User: The target is an arrestin-like N-terminal domain-containing protein from a Planctomycetota bacterium.

Target sequence: MIPGITLTDGLTAFAPGDYLTGSISWSSSERPAWLELRLFWYTEGKGTQDIGVAIRERFTDPGHHGEKTFNLKAPSHPLSCSGRLVSIRWALELVSSDDQPVVKVDVVIAPGARETVLGHVE

Starting minibinder: SEEEEEEREEFQKRLAKHFMKQYRKRADKTSDVEEYTKELTILGDKFDEQLDGDPEAFEEILAEQ

A model of the two together, with the target as the first chain:
Amino acid sequence: MIPGITLTDGLTAFAPGDYLTGSISWSSSERPAWLELRLFWYTEGKGTQDIGVAIRERFTDPGHHGEKTFNLKAPSHPLSCSGRLVSIRWALELVSSDDQPVVKVDVVIAPGARETVLGHVE
Amino acid sequence: SEEEEEEREEFQKRLAKHFMKQYRKRADKTSDVEEYTKELTILGDKFDEQLDGDPEAFEEILAEQ
């Protein structure tokens, strides 16, 4: 499978309440039973990684190839941030029923569409 | 020493777990994104300071939750 995620105007940074718009595309020799677009967050840093899926859009029996638009409202929390202890990241992910291949596009969801830096390092 | 490094690593893991717990707790109580951002910054700065602080003093704070 050849998956793709394209964001409108190439935008990858958003404020809470903004809309992430764009399209997904796929081409596969075998028909996947489903595709799922996920908007999710995860932590990096110290401790066990936390992960949460905020939005799921599933496409049942999508065919060998195609293209679908999406329009997802950016959640209000958690906010994208970078810290010495913990960083919070957001991403769009397109997953297929055969789990191969997966594509991921990193995004920022934070006030002013700018990631918050924790811990003032001078 | 290896023992001190392991203790500090374990302390930092507990800090991260506690930060995420507090962060989620405040998110549930706050509907204003600007207020939430300010709280996140304050909370993050507080916990980042503890990375270089006295683990024993902070562990007393953790035990009080």
């Amino acid at each position: 499978m050849i998956p793709g995620i394209t964001l409108t105007d190439g935008l990858t940074a958003f404020a809470p309440g903004d809309y992430l718009t764009g399209s997904i595309s796929w081409s596969s020799s075998e028909r996947p039973a489903w595709l799922e677009l996920r908007l999710f967050w995860y932590t990096e840093g110290k401790g066990t990684q936390d992960i949460g899926v905020a939005i799921r859009e599933r496409f049942t029996d999508p065919g060998h190839h195609g293209e679908k638009t999406f329009n997802l409202k950016a959640p209000s929390h958690p906010l994208s941030c970078s810290g010495r202890l913990v960083s919070i990241r957001w991403a769009l992910e397109l997953v297929s029923s055969d789990d191969q291949p997966v594509v991921k596009v990193d995004v920022v969801i934070a006030p002013g569409a700018r990631e918050t830096v924790l811990g003032h390092v001078e | 020493s290896e023992e001190e490094e392991e203790e500090r690593e374990e302390f930092q893991k507990r800090l991260a777990k506690h930060f995420m717990k507090q962060y989620r707790k405040r998110a549930d109580k706050t509907s204003d994104v600007e207020e939430y951002t300010k709280e996140l910054t304050i909370l993050g700065d507080k916990f980042d300071e503890q990375l270089d602080g006295d683990p024993e003093a902070f562990e007393e704070i953790l035990a009080e939750q």

Model: All structures and binding effects here are computed estimates, still to be confirmed by experiment.

User: Do the binder mutations K13L and T37L give better predicted affinity than the starting design has?

Model: No, poorer predicted affinity. Originally, K13 in the binder's first helix rests against target G47, and T37 in its second helix against target P111. The double-leucine variant cannot be placed reliably, so the cause is unclear. The start remains the running best.

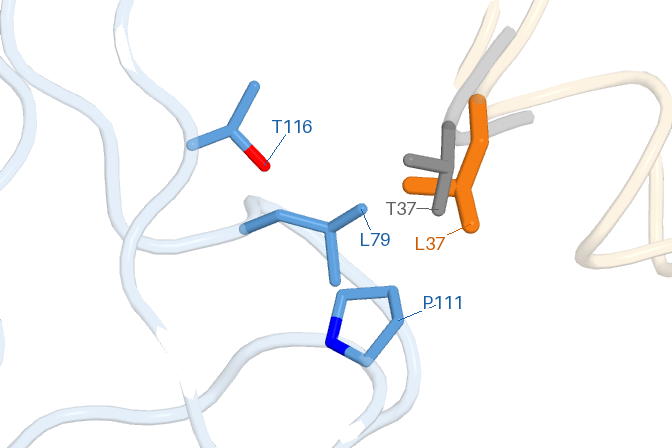
T37L overlaid on the earlier pose near target L79, P111 and T116, with the old side chain gray, the new one orange and target residues blue. These views use one predicted model apiece and draw its polar contacts as dashes; the discussion ignores those that don't recur across predictions.

User: How does A16I compare with the running best in predicted affinity?

Model: It falls short in the predictions and is dropped. The binder's A16 nestles against target K46 and L85. The variant's placement is uncertain, but a bulkier, branched isoleucine may not fit where alanine's methyl group does.

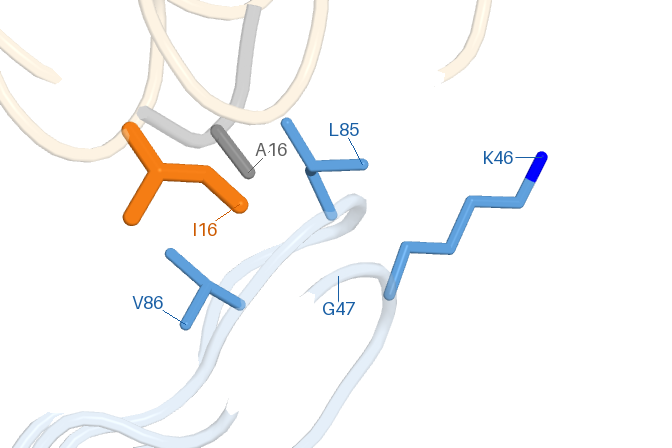
A16I beside target K46, G47, L85 and V86.

User: Does Q12E cost anything in predicted binding?

Model: No, it gains predicted binding. Binder Q12 already lies against target K46, and the similarly shaped glutamate keeps that contact while adding a salt bridge. The charge pairing plausibly outweighs the loss of binder D48's hydrogen bonds to the backbone of target R84 and L85. Q12E joins the running best.

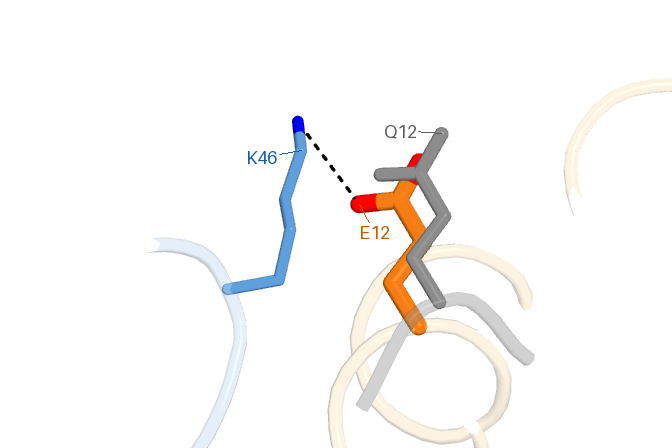
Q12E next to target K46.

User: Do A27G and T37M improve predicted affinity?

Model: No, predicted affinity is much poorer, and neither is kept. Binder A27 touches target H77, and binder T37 sits near target P111. Glycine removes a methyl group and may loosen the first helix, but without a dependable structure, neither mutation can be singled out.

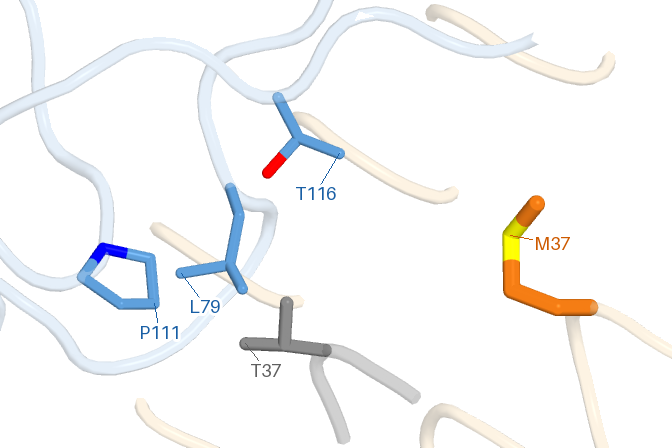
T37M overlaid on the earlier pose near target L79, P111 and T116.

User: How does the variant with V33P and Y36L compare?

Model: It is predicted to outperform the running best, and both mutations carry forward. In the second helix, proline keeps valine's contact with target P16 but leaves P111, while leucine keeps tyrosine's contact with target L79 but leaves H77. Those lost contacts don't explain a gain. Possibly proline steadies the start of the helix, or leucine fits more comfortably.

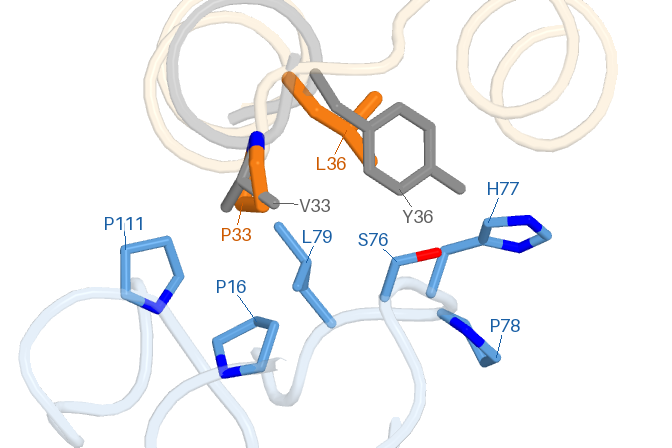
V33P and Y36L among target P16, S76, H77, P78, L79 and P111.

User: Do K13N and D45E cost any predicted binding?

Model: No, predicted binding improves, and both enter the running best. Binder N13 lies against target G47 as lysine did, and its short amide adds a hydrogen bond to that residue's backbone. Binder D45 only grazed target G119, and E45 makes no lasting contact. The new bond is the likelier contributor, though this step doesn't separate the two.

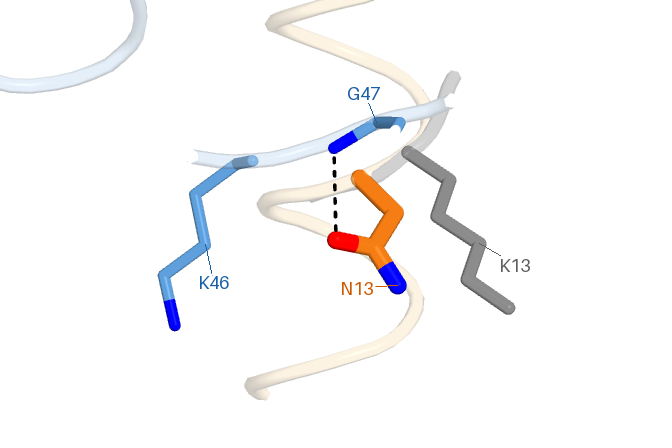
K13N beside target K46 and G47.

User: Do N13V and Y23I give better predicted affinity?

Model: No, far poorer predicted affinity, so both are discarded. Valine cannot make N13's side-chain hydrogen bond to target G47. Binder Y23, in the first helix, fits against target P78 and I88 and hydrogen-bonds to the L79 backbone, whereas isoleucine only skims I88 and L118. New salt bridges elsewhere apparently cannot replace these two anchors.

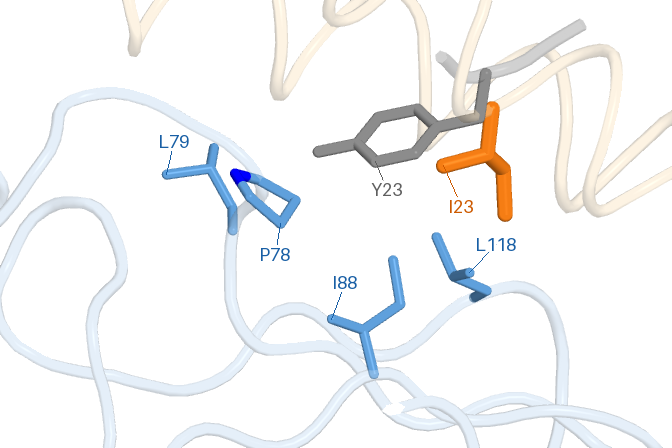
Y23I among target P78, L79, I88 and L118.

User: How does A27H with D52A compare?

Model: It falls far short in the predictions and is set aside. Binder H27 keeps alanine's contact with target H77, adds a hydrogen bond to it and reaches P78. However, D52A removes the second helix's salt bridge to target R84. That loss may dominate, or histidine may be a strained fit.

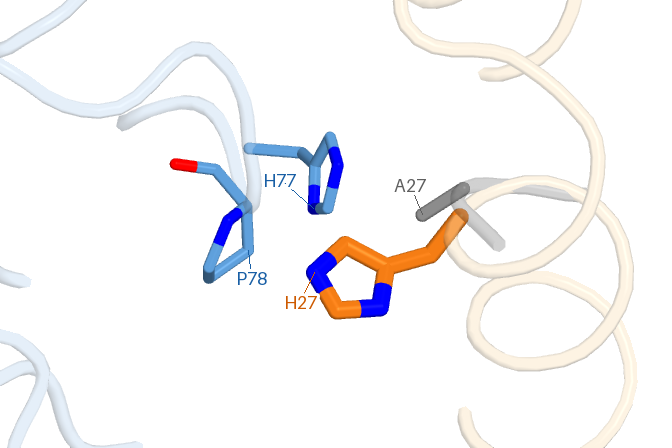
A27H against target H77 and P78.

User: Do L36N and D52I cost any predicted binding?

Model: Yes, predicted binding is lost, and the running best stands. Binder N36 still touches target L79 and adds a hydrogen bond to the S76 backbone, but a polar amide is probably a poorer partner for L79 than leucine is. The uncharged I52 also gives up the salt bridge to target R84.

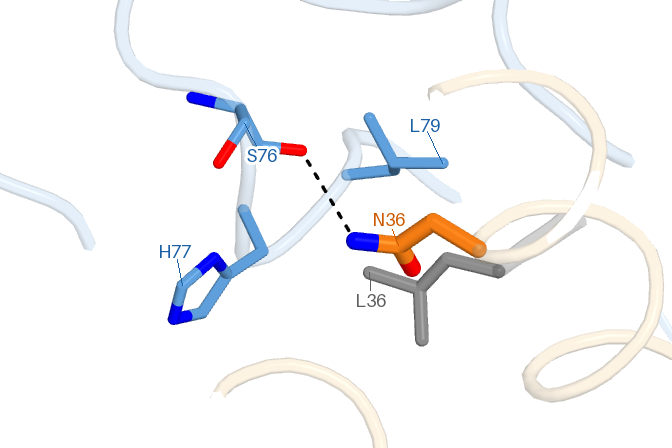
L36N near target S76, H77 and L79.

User: Do K17E and D52E raise predicted affinity?

Model: No, predicted affinity drops, so neither stays. Binder K17 only brushes target G47 and T48, while E17 hydrogen-bonds to T48. Binder E52 preserves the salt bridge to target R84. The contacts don't account for the decline.

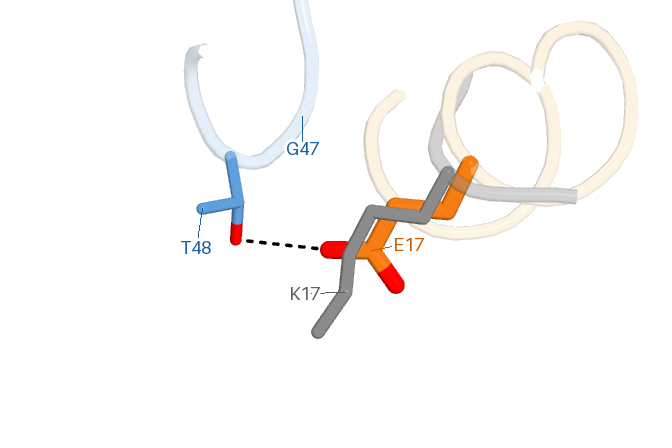
K17E near target G47 and T48.

User: Where does Y23W with A27L stand against the running best?

Model: Far below it in predicted affinity, and both are dropped. Tryptophan lacks the hydroxyl of binder Y23, loses the bond to target L79 and meets P78 and I88 only loosely. Binder L27 reaches target P78 as well as H77, but binder M20 and L36 lose contact with target I88 and L79, respectively. The extra bulk may keep the helices from seating properly.

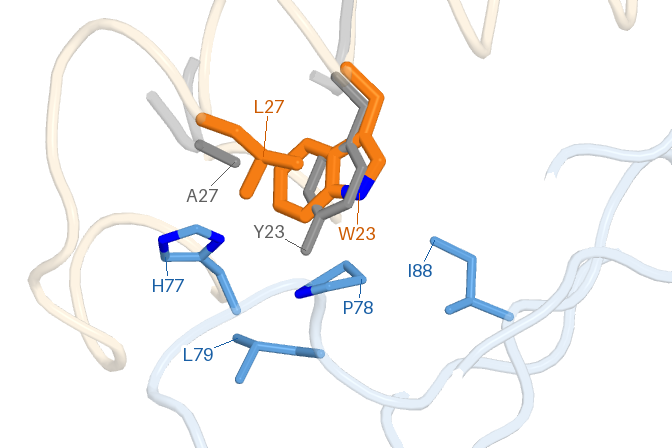
Y23W and A27L among target H77, P78, L79 and I88.

User: Is there a predicted cost to D28N and E34D?

Model: Yes, computed binding weakens, so neither is kept. Binder position 28 stays at the fringe of target H77 either way. Binder E34 leans on target P111, which the shorter aspartate hardly reaches, and binder P33 loses contact with target S76. Reduced coverage of these loops may be responsible.

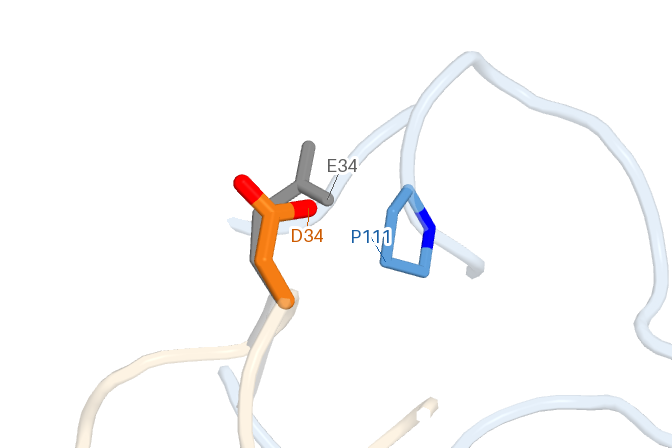
E34D beside target P111.

User: Do N13G and L51G give better predicted affinity?

Model: No, much poorer predicted affinity, and the running best is unchanged. Binder G13 loses the hydrogen bond to target G47, and binder G51 loses leucine's contacts with target R84 and L85. The binder also shifts on the target. Two glycines probably remove grip while making both helices floppier.

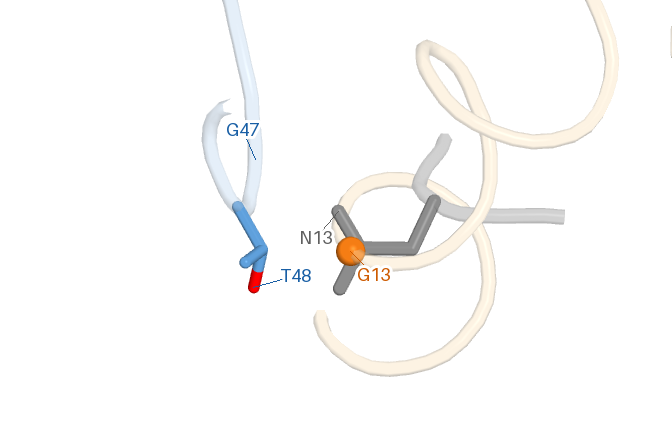
N13G near target G47 and T48, with the old binder overlaid on the new pose.

User: How does E12Y with R24K compare?

Model: It is predicted to fall far short and goes no further. Binder Y12 still lies against target K46 but cannot form glutamate's salt bridge. Binder R24 lightly contacts target W41 and D50, while lysine holds neither. The missing bridge fits the earlier gain from Q12E, although R24K may contribute.

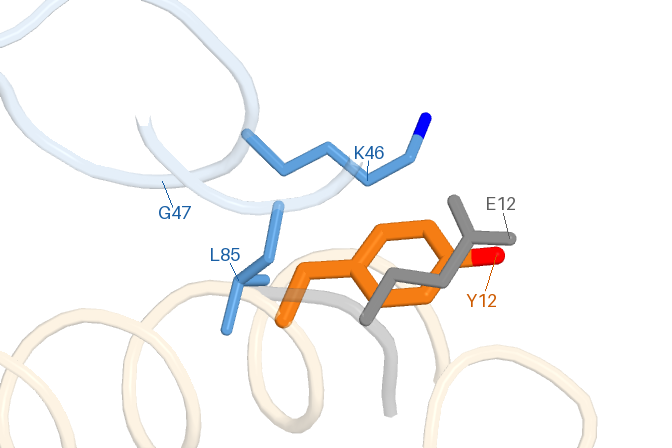
E12Y near target K46, G47 and L85.

User: Do N13T and K17D cost any predicted binding?

Model: No cost; predicted binding holds about level, so the running best stays. Binder T13 keeps the contact with target G47 but loses the hydrogen bond. Binder D17, replacing a loosely engaged lysine, bonds to both the backbone and side chain of target T48. One set of polar contacts may offset the other.

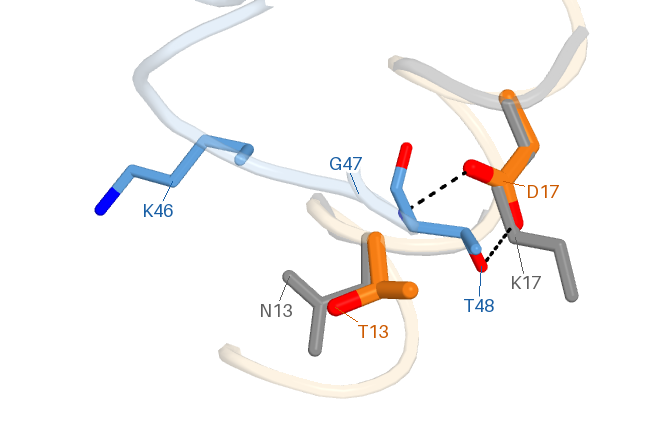
N13T and K17D along target K46, G47 and T48.

User: Does P33M improve predicted affinity?

Model: No, predicted affinity is poorer, and proline stays. Binder P33 sits against target P16 and S76, whereas methionine reaches toward L79 and P111. Further along the helix, binder L40 loses target C81 and L118, and binder L51 loses target L85. The compact proline seems to seat the second helix better.

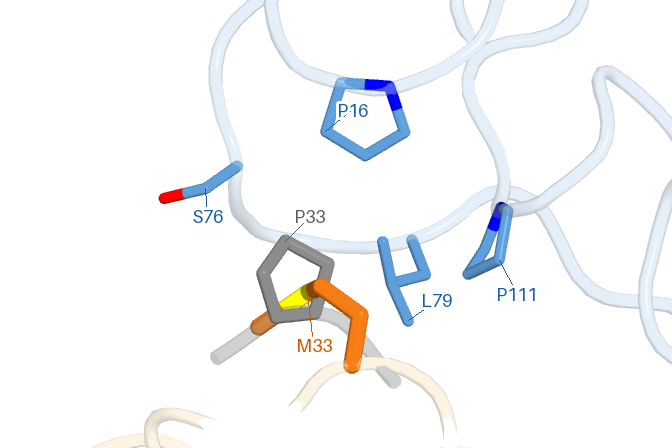
P33M among target P16, S76, L79 and P111.

User: How does M20I with L36Y compare?

Model: It falls well short in the predictions, and both are rejected. Binder I20 meets the same target residues as methionine: T43, V86 and I88. Binder Y36 regains target H77 alongside L79, but binder P33 and F47 lose target S76 and L85, respectively. Shape may matter here, since isoleucine is stiffer than methionine and tyrosine bulkier than leucine.

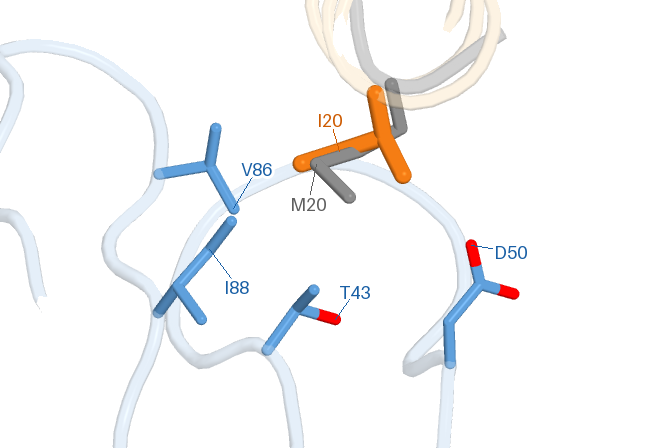
M20I against target T43, D50, V86 and I88.

User: Do T37M and T41K cost any predicted binding?

Model: No, they gain predicted binding, and both carry forward. The two threonines of the binder's second helix scarcely reach the target. Now M37 rests against target P111 and K41 against target T116, so longer side chains appear to close a gap. T37M fared badly with A27G in an earlier background, which suggests its partners matter, and neither mutation earns the credit alone.

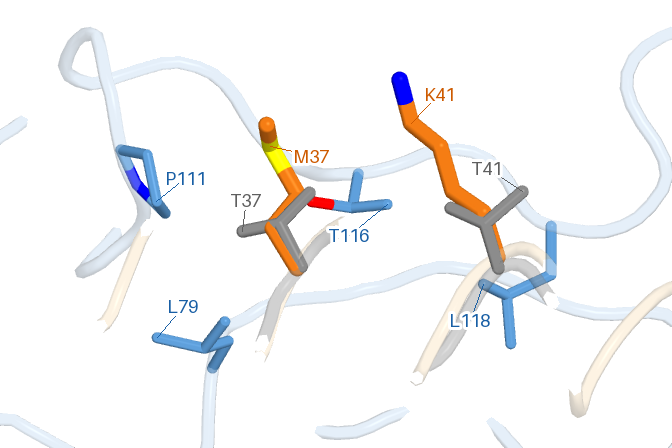
T37M and T41K near target L79, P111, T116 and L118.

User: Which design is best overall, and what does this target want?

Model: The best carries Q12E, K13N, V33P, Y36L, T37M, T41K and D45E. It is predicted to bind far better than the start, with a confidently modelled interface.

Final sequence: SEEEEEEREEFENRLAKHFMKQYRKRADKTSDPEELMKELKILGEKFDEQLDGDPEAFEEILAEQ

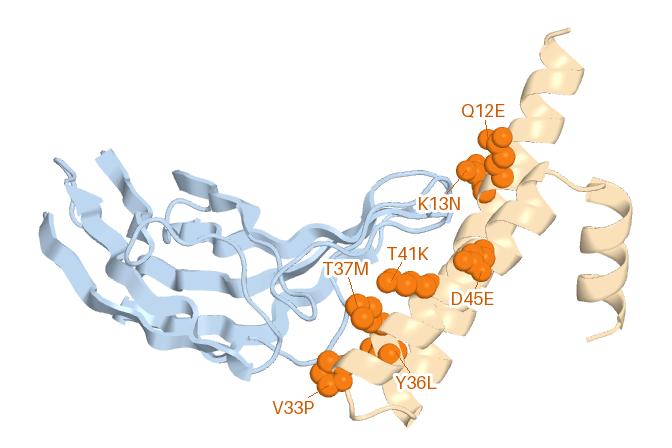
The final complex, with the target pale blue, the binder pale orange and side chains that differ from the start as orange spheres.

On the binder's first helix, the predictions favor an acidic E12 for target K46, a small A16, and a short polar residue such as N13 or D17 bonding to the target's G47–T48 loop. Flexible M20 covers target T43, V86 and I88, while Y23 offers both a ring for P78 and I88 and a hydroxyl for the L79 backbone.

On the second helix, they favor compact P33 at target P16 and S76, aliphatic L36 at L79, and long M37 and K41 reaching P111 and T116. Binder L15, F19, L40, F47 and L51 supply hydrophobic contacts around target C81, L85, V86 and L118, though only L51 was varied. Binder D52 pairs with target R84.

The predictions disfavor isoleucine at binder position 16 and methionine at 33. Less certainly, because the mutations came in pairs, they disfavor glycines in the helices, replacing M20, Y23 or A27, and removing the charge at 12 or 52. An extra hydrogen bond is not enough by itself, as several variants gain one and still lose predicted affinity.